Editing an antibody Fv against a Parashewanella DUF1488 protein

The starting design is an antibody Fv that sits against a largely helical patch of a DUF1488 domain-containing protein from Parashewanella. All structures and outcomes here are computed, and none has been confirmed by experiment.

Target: MNQSVIFTDSLEFNTKQNTIKFTAQSMGVDIPCYISTKQLSALLNEKVEPEKAMEVAESFRFDIEEHFEEKIDAEEFDENGAVFY

Starting design: VH: EVQLQESGPSLVKPSQTLSLTCSVTGDSIKIYAWSWIRKFPGNKLEYMGYINGNGKTNYHPSLKSRISITRDTSKNQYYLQLNSVTTEDTATYYCARDWLYYWGQGTSVTVSS VL: DIVLTQSPATLSVTPGDSVSLSCRASQSVNTRLHWYQQKSHESPRLLIKYASTLMSGIPSRFSGSGSGTDFTLSINSVETEDFGMYFCQQSQTLPLTFGGGTKLEIK

The predicted pose of the binder on its target:
């Protein structure tokens, strides 16, 4: 991290979209970062059921946050200022 | 419910390799992070390292030259190897799932001639 | 490595007393500080994750607070089953590190 990107401790699961939201903070701005259960499954080369998604995301938290930080540093935001894995 | 159980020798001679097995039931080792931790005499805990469900490892820098964590997904087991042990490696060794939420019972290992 | 310093090393109390255990980090760990209890001949048990989130099944007399470098585990009205070792552990930076522990003992 060279931009003081800090991730909060909260993870939020959206059951309709099957996504997990990480929240990064950079320069006083919250940046929503999303990873889907399909993306978690690809990370593992193993199917991740929705009921396990939050625990799996916690297990890979360092890897996932590092990936989001790289995208934030590269300014890969969508139209709403969000980052996707 | 997930259960972890350590197994291996209770006595190892100096300069030998310590080898331990963690047998996991209730979850697949393909989908979480799996750690080894040790507790020294005097109640000091040391995080040794982990292997992720995708096979990626991370080791404590002080152990990196002599530690190896591996797995056999068909047996749902993961392993610790610690080379060139000394009496300072005498400890209780624990396996644990992902950021230490679930712990095995621990196995006591003495390094002595 | 992030060093976690726990104080006091030993707390001697009577059941019914309220206590606070301190954990101080050598650099900021934000809120990624966790508390474990370990009783004799048992494995550690996670009490509180992320500084203040009480784990399911842990009595409400346990609470945690703090952020950055200064953290506190509080036990309101200690019960006899609470005696044992308490460890803090940080997950902000690898390697994961533990504090040296606080022994909670009777009297």
């Amino acid at each position: 991290m060279n931009q003081s990107v800090i991730f909060t401790d909260s993870l939020e699961f959206n059951t309709k979209q099957n996504t997990i939201k990480f929240t990064a903070q950079s320069m006083g701005v919250d940046i929503p970062c999303y990873i889907s259960t399909k993306q978690l499954s690809a990370l593992l080369n193993e199917k991740v059921e929705p009921e396990k998604a939050m625990e799996v995301a916690e297990s890979f938290r360092f890897d996932i946050e590092e990936h989001f930080e790289e995208k934030i540093d590269a300014e890969e935001f969508d139209e709403n200022g969000a980052v996707f894995y | 419910e997930v259960q972890l159980q350590e197994s291996g020798p209770s006595l190892v001679k100096p300069s030998q390799t310590l080898s331990l097995t963690c047998s996991v039931t209730g979850d697949s080792i393909k989908i979480y992070a799996w750690s080894w931790i040790r507790k020294f005499p005097g109640n000091k805990l040391e995080y040794m390292g982990y292997i992720n469900g995708n096979g990626k490892t991370n080791y404590h820098p002080s152990l990196k030259s002599r530690i190896s964590i591996t797995r056999d997904t068909s047996k749902n087991q993961y392993y610790l190897q610690l080379n060139s042990v000394t009496t300072e490696d005498t400890a209780t060794y624990y396996c644990a799932r992902d950021w230490l939420y679930y712990w095995g019972q621990g196995t006591s290992v003495t390094v002595s001639s | 490595d992030i060093v976690l310093t726990q104080s006091p090393a030993t707390l001697s109390v009577t059941p019914g007393d309220s206590v606070s255990l301190s954990c101080r980090a050598s650099q900021s760990v934000n809120t990624r500080l966790h508390w474990y209890q370990q009783k004799s001949h048992e494995s550690p048990r996670l009490l509180i994750k992320y500084a203040s989130t009480l784990m399911s099944g842990i009595p409400s007399r346990f609470s945690g607070s703090g952020s950055g470098t200064d953290f506190t585990l509080s036990i309101n009205s200690v019960e006899t089953e609470d005696f044992g070792m308490y460890f803090c552990q940080q997950s902000q930076t690898l390697p994961l590190t533990f504090g040296g522990g606080t022994k909670l003992e009777i009297k």

Numbering runs sequentially along each chain. Binder residues carry VH or VL, and unprefixed residues belong to the target.

VH CDR1 lies along L44, E46, E55, V56 and S59, while VH CDR2 meets F60 and D63. VH CDR3 reaches E55, E58, S59 and F62. The VL loops cover D9, E58, R61, F62 and E65. This is our first working design.

Problem: What does VH D98R do in CDR3?

Solution: Predicted affinity falls sharply. The aspartate rests against S59 and hydrogen-bonds to it, whereas the variant has no reliable placement. A long, positive arginine may not fit here.

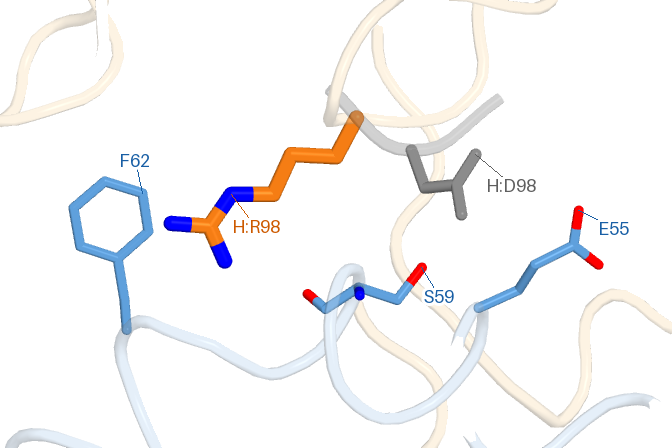
VH D98R overlaid on the earlier pose near E55, S59 and F62, with the old side chain gray, the new orange and target residues blue. Here and below, any dashes link polar atoms that lie close in one sampled model; only those that persist from model to model count as bonds in the text.

Problem: How does VH N54G fare in CDR2?

Solution: The modelled interaction is about as strong, so the working design stays. Asparagine leans on F60, while glycine only grazes L43, L44 and F60. The VH A33 bond to S59 and VL Y50 packing against E58 also go, at no evident net cost.

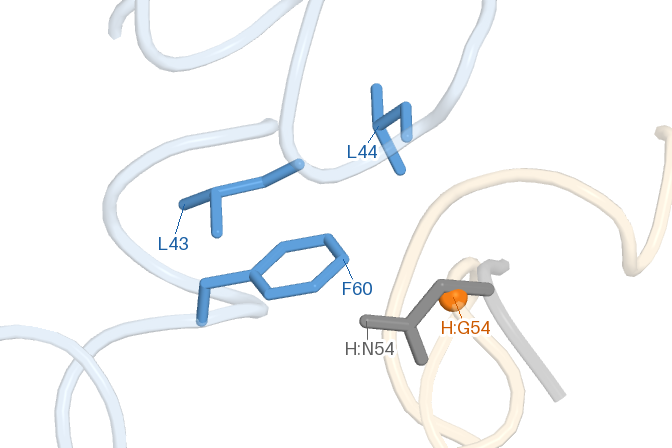
VH N54G beside L43, L44 and F60.

Problem: What if we combine VH A33Q, N52T, D98A and W99Y?

Solution: The variant is predicted to bind far more weakly. The original residues hydrogen-bond to E58, S59 and D63 and touch F60 and F62. No dependable pose remains, and no single edit can be blamed.

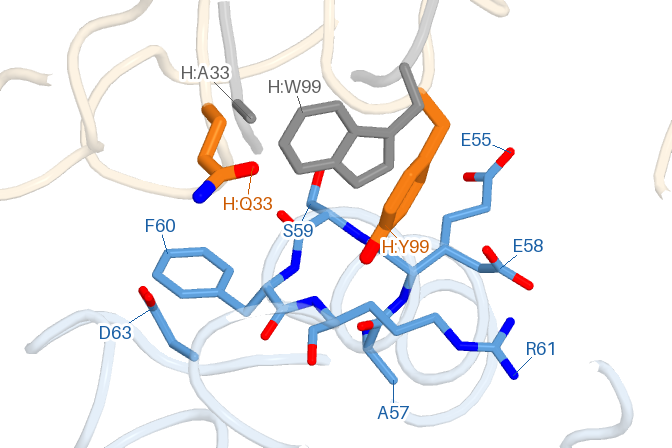
VH W99Y and A33Q overlaid on the earlier pose around E58, S59 and F60.

Problem: What comes of adding a methyl group with VH G53A?

Solution: Predicted affinity falls. Glycine skims L44 and F60, and alanine settles against F60. However, VH N54 loses F60, VH A33 loses its S59 bond and VH D98 stops packing against S59. The methyl may displace its neighbors.

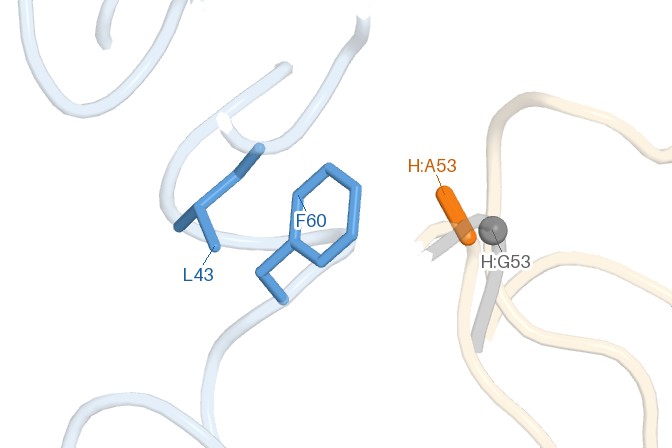
VH G53A near L43 and F60, with the old binder overlaid on the new pose.

Problem: How do VH Y32W, G53D and Y101I fare with VL T31S?

Solution: The modelled interaction gets much weaker, with no trustworthy pose. VH Y32 originally covers E55, V56 and S59, VL T31 bonds to D9, and VH Y101 has no stable contact. A larger ring, or a charge near L44 and F60, could be responsible.

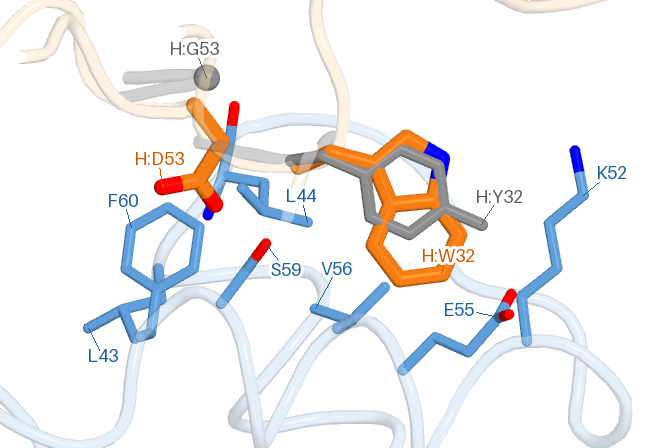
VH Y32W and G53D overlaid on the earlier pose near L44, E55, V56 and F60.

Problem: What does VH W99S do in CDR3?

Solution: This variant is predicted to bind more weakly, and its placement is uncertain. Tryptophan bonds to the E58 backbone and lies against S59 and F62, a surface serine is probably too small to cover.

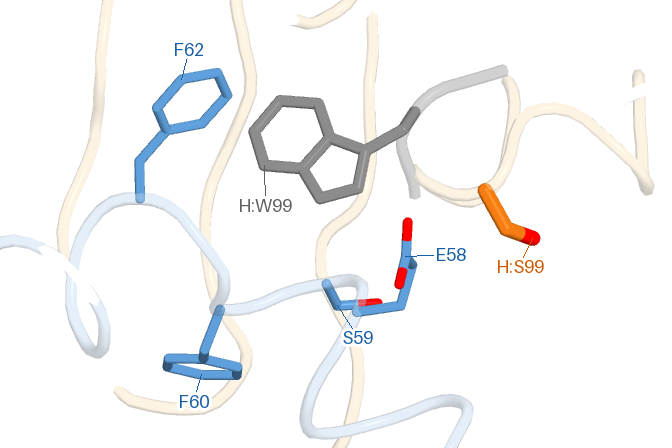
VH W99S beside E58, S59, F60 and F62.

Problem: What about VH D27T, Y32R and G53A with VL L94F?

Solution: Predicted affinity drops steeply, and no convincing pose emerges. The edits replace light contacts with K52, L44 and F60, the ring over V56, and a leucine against F62. VH G53A is unfavorable alone, but the others may contribute.

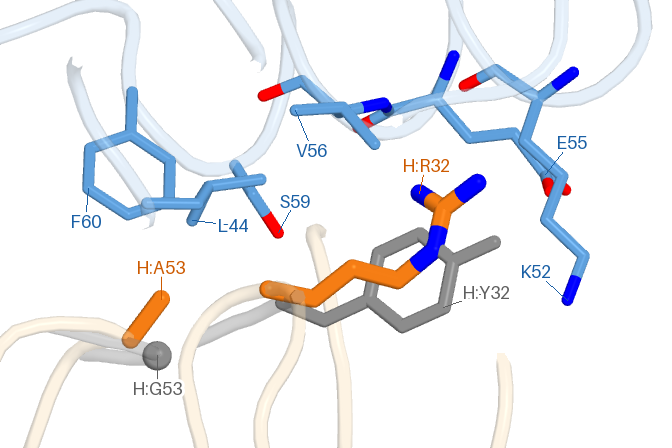
VH Y32R and G53A overlaid on the earlier pose near E55, V56, S59 and F60.

Problem: What follows from VH I31G, N52E and D98E with VL S91E?

Solution: The modelled interaction weakens greatly, leaving the pose unresolved. VH I31 no longer has a side chain for L44 and E46, and glutamates replace residues facing D63, S59 and F62. Repulsion from this acidic surface is plausible, though not isolated.

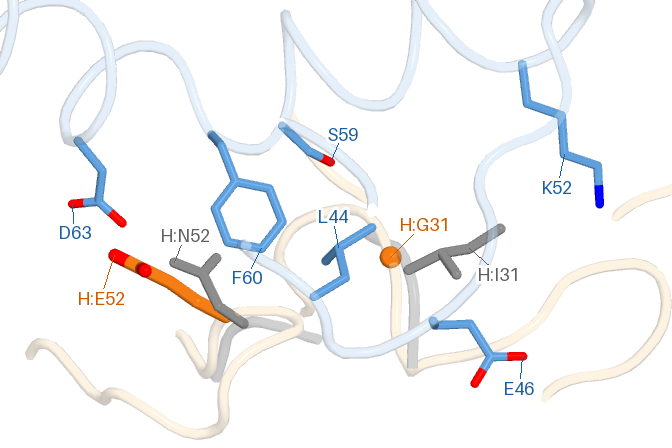
VH N52E and I31G overlaid on the earlier pose near L44, E46, F60 and D63.

Problem: How does VH A33V fare in CDR1?

Solution: It is predicted to bind more tightly and becomes the working design. Alanine's backbone bond to S59 gives way to valine packing against that residue, and VH N54 shifts from F60 to L44. The small branched side chain probably fills spare room.

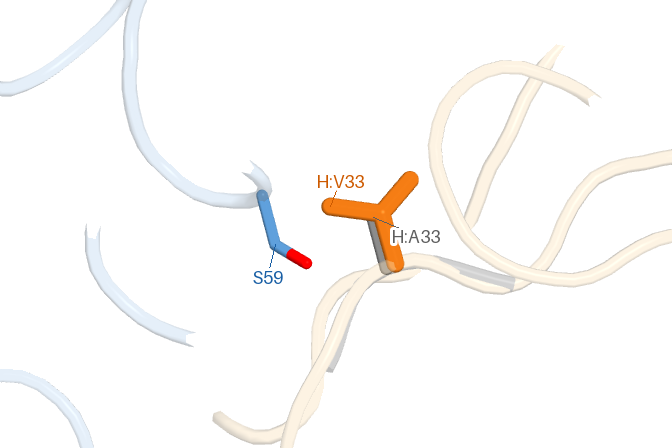
VH A33V beside S59.

Problem: What does VL T31S do on its own?

Solution: Predicted affinity is essentially unchanged, and threonine stays. Its hydrogen bond to D9 fades to a glancing contact with serine, suggesting that this bond contributes little.

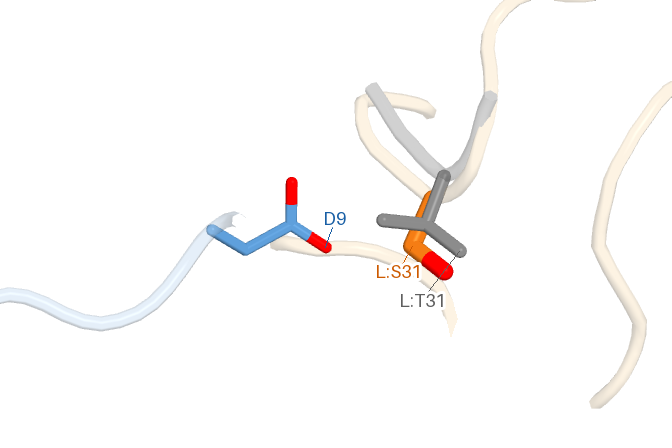
VL T31S beside D9.

Problem: What if VH V33L and W99V join VL Q92Y and L96W?

Solution: Predicted binding is far weaker, with no secure placement. The tryptophan spanning E58, S59 and F62 shrinks, while the other residues near S59 and F62 grow. Moving bulk this way may spoil the fit.

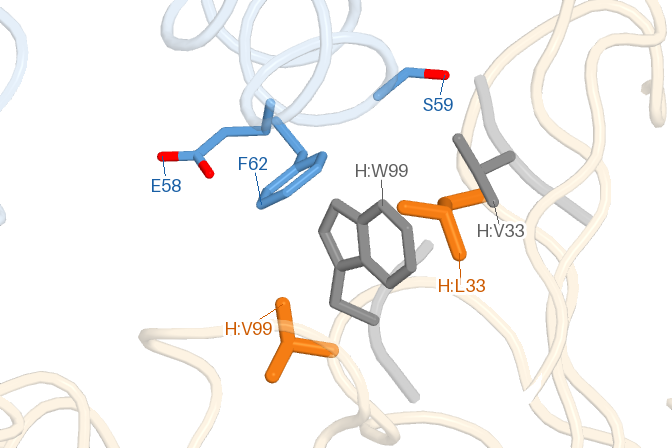
VH W99V and V33L beside E58, S59 and F62.

Problem: How does VH W99S behave with VH V33 in place?

Solution: Predicted affinity falls heavily, and the pose is unreliable. Here tryptophan bonds to the backbones of both E58 and S59 and lies against F62. Valine evidently cannot compensate for its removal.

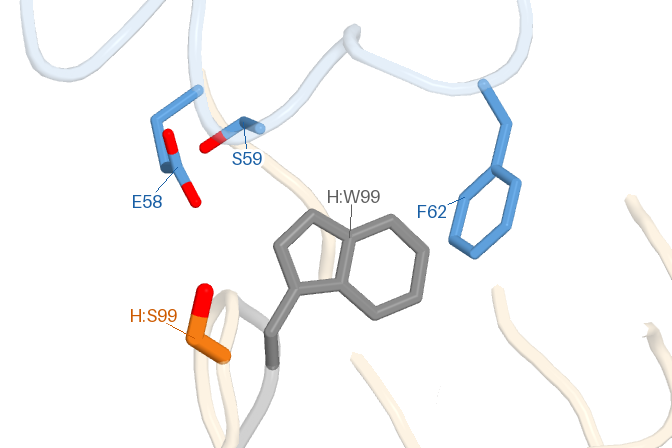
VH W99S overlaid on the earlier pose near E58, S59 and F62.

Problem: What comes of VH Y32W with VL R32H, Y50K and S91F?

Solution: The modelled interaction gets far weaker, without a credible pose. VL R32 had bonded to the F7 and T8 backbones and paired with E65, VL Y50 to E58 and R61, and VH Y32 to E55. Disrupting this polar network is a likely cause.

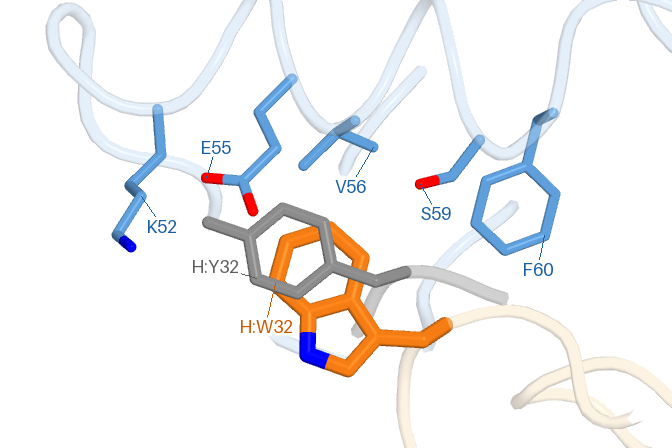
VH Y32W beside K52, E55, V56, S59 and F60.

Problem: What about VH N52L and D98G with VL S91L and Q92R?

Solution: Predicted affinity rises substantially, and all four edits enter the working design. VH L52 keeps asparagine's contact with F60, VH G98 gives up the S59 bond and skims E55, and both VL positions still only brush F62.

Elsewhere, VH I31 and Y32 reach K52, and VH V33 gains a backbone bond to S59. The bonds from VH Y32 to E55 and VH W99 to S59 go, as does VL L96 packing against F62. Leucine may suit the aromatic F60, and glycine may let the loops settle, but no edit can be credited alone.

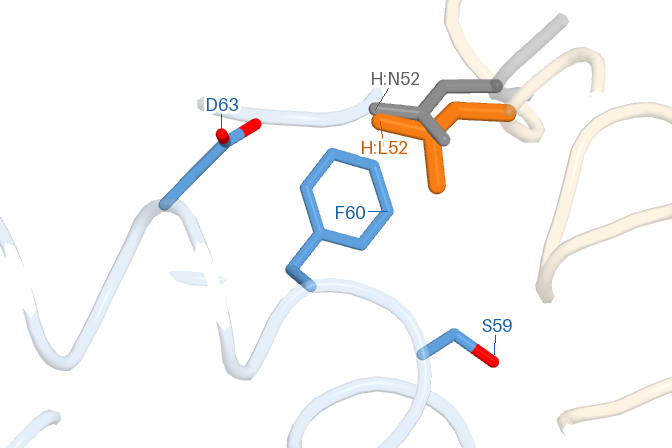
VH N52L beside S59, F60 and D63.

Problem: How do VH N54D, Y101H and Y102N fare with VL Y50H?

Solution: The variant is predicted to bind much more weakly and cannot be placed reliably. In the working design, VH N54 bonds to the L43 backbone, and VH Y101 and VL Y50 both bond to E58. Aspartate cannot donate asparagine's side-chain bond, and histidines may fall short, though these effects are not separated.

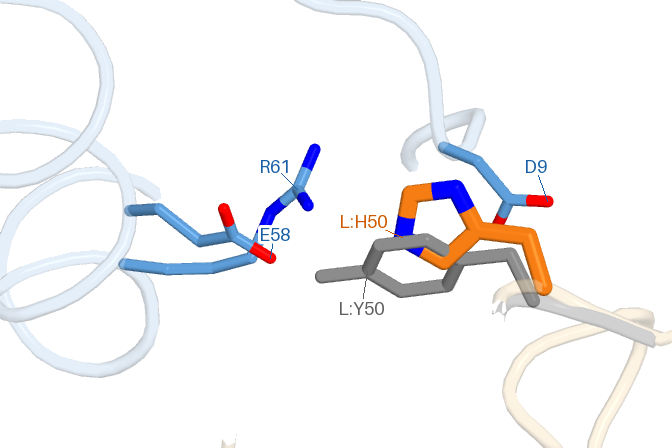
VL Y50H overlaid on the earlier pose near D9, E58 and R61.

Problem: What does VL L94K do in CDR3?

Solution: The modelled interaction gets weaker. Lysine still touches F62, but VH Y32 loses K52, VH Y101 stops packing against E58, and VL R32 loses its T8 bond. A charged residue may suit the ring less well and shift the pose.

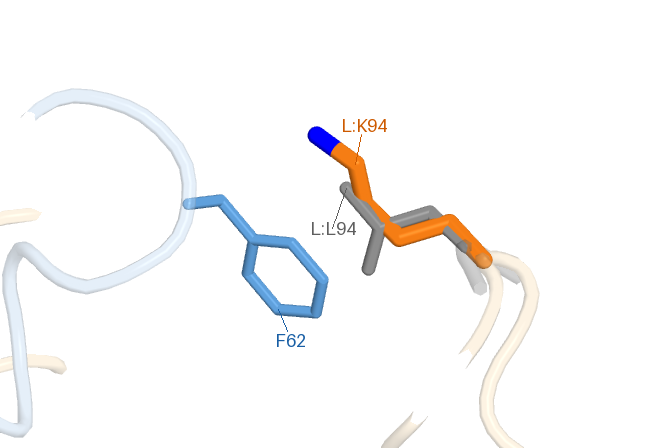
VL L94K beside F62.

Problem: What happens with VH Y101Q?

Solution: Predicted affinity holds roughly level, so tyrosine stays. It bonds to and rests against E58, whereas glutamine makes no lasting contact. VH W99 also stops packing against E58, but VL L96 regains F62, which may compensate.

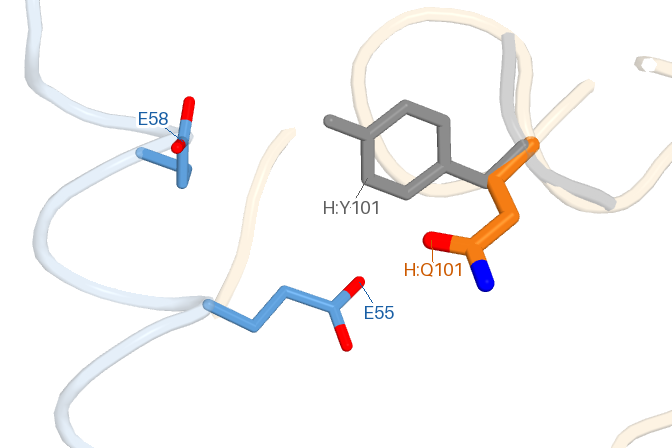
VH Y101Q beside E55 and E58.

Problem: What does removing a hydroxyl with VL Y50F do?

Solution: Predicted affinity falls. Phenylalanine stays against D9 but loses the hydrogen bonds to E58 and R61, along with packing against E58. The hydroxyl appears to anchor the ring between these charged residues.

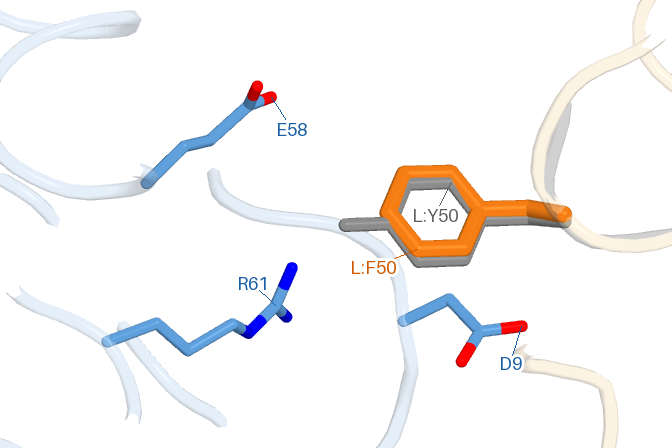
VL Y50F beside D9, E58 and R61.

The best design overall carries VH A33V, N52L and D98G with VL S91L and Q92R. It is predicted to bind far more tightly than the start, with a confidently modelled interface.

Final design: VH: EVQLQESGPSLVKPSQTLSLTCSVTGDSIKIYVWSWIRKFPGNKLEYMGYILGNGKTNYHPSLKSRISITRDTSKNQYYLQLNSVTTEDTATYYCARGWLYYWGQGTSVTVSS VL: DIVLTQSPATLSVTPGDSVSLSCRASQSVNTRLHWYQQKSHESPRLLIKYASTLMSGIPSRFSGSGSGTDFTLSINSVETEDFGMYFCQQLRTLPLTFGGGTKLEIK

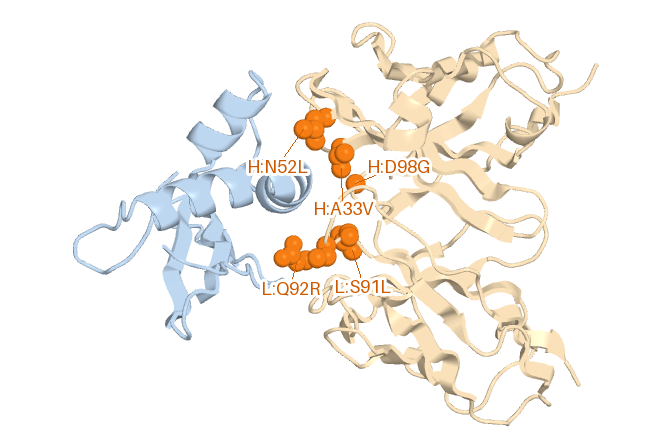
The final complex, with the target pale blue, the binder pale orange and side chains that differ from the start as orange spheres.

For this target, the predictions favor nonpolar contact around S59, F60 and F62. That means a large tryptophan at VH 99, a compact valine at VH 33, and leucine at VL 94. Leucine at VH 52 and glycine at VH 98 are favored as part of a combined change. VH I31 and Y32 extend the contact across L44, K52 and V56.

Around that center, the favored design matches the target's polar groups. VL Y50 offers a hydroxyl to E58 and R61, and VL R32 pairs with D9 and E65. Salt bridges also join VH D27 to K52, VH K56 to D63 and VH R97 to E55, though none is tested alone.

VH N54, VH Y101 and VL T31 each tolerate the single replacement tried. The predictions argue against serine at VH 99, arginine at VH 98, alanine at VH 53, lysine at VL 94 and removing the hydroxyl from VL Y50.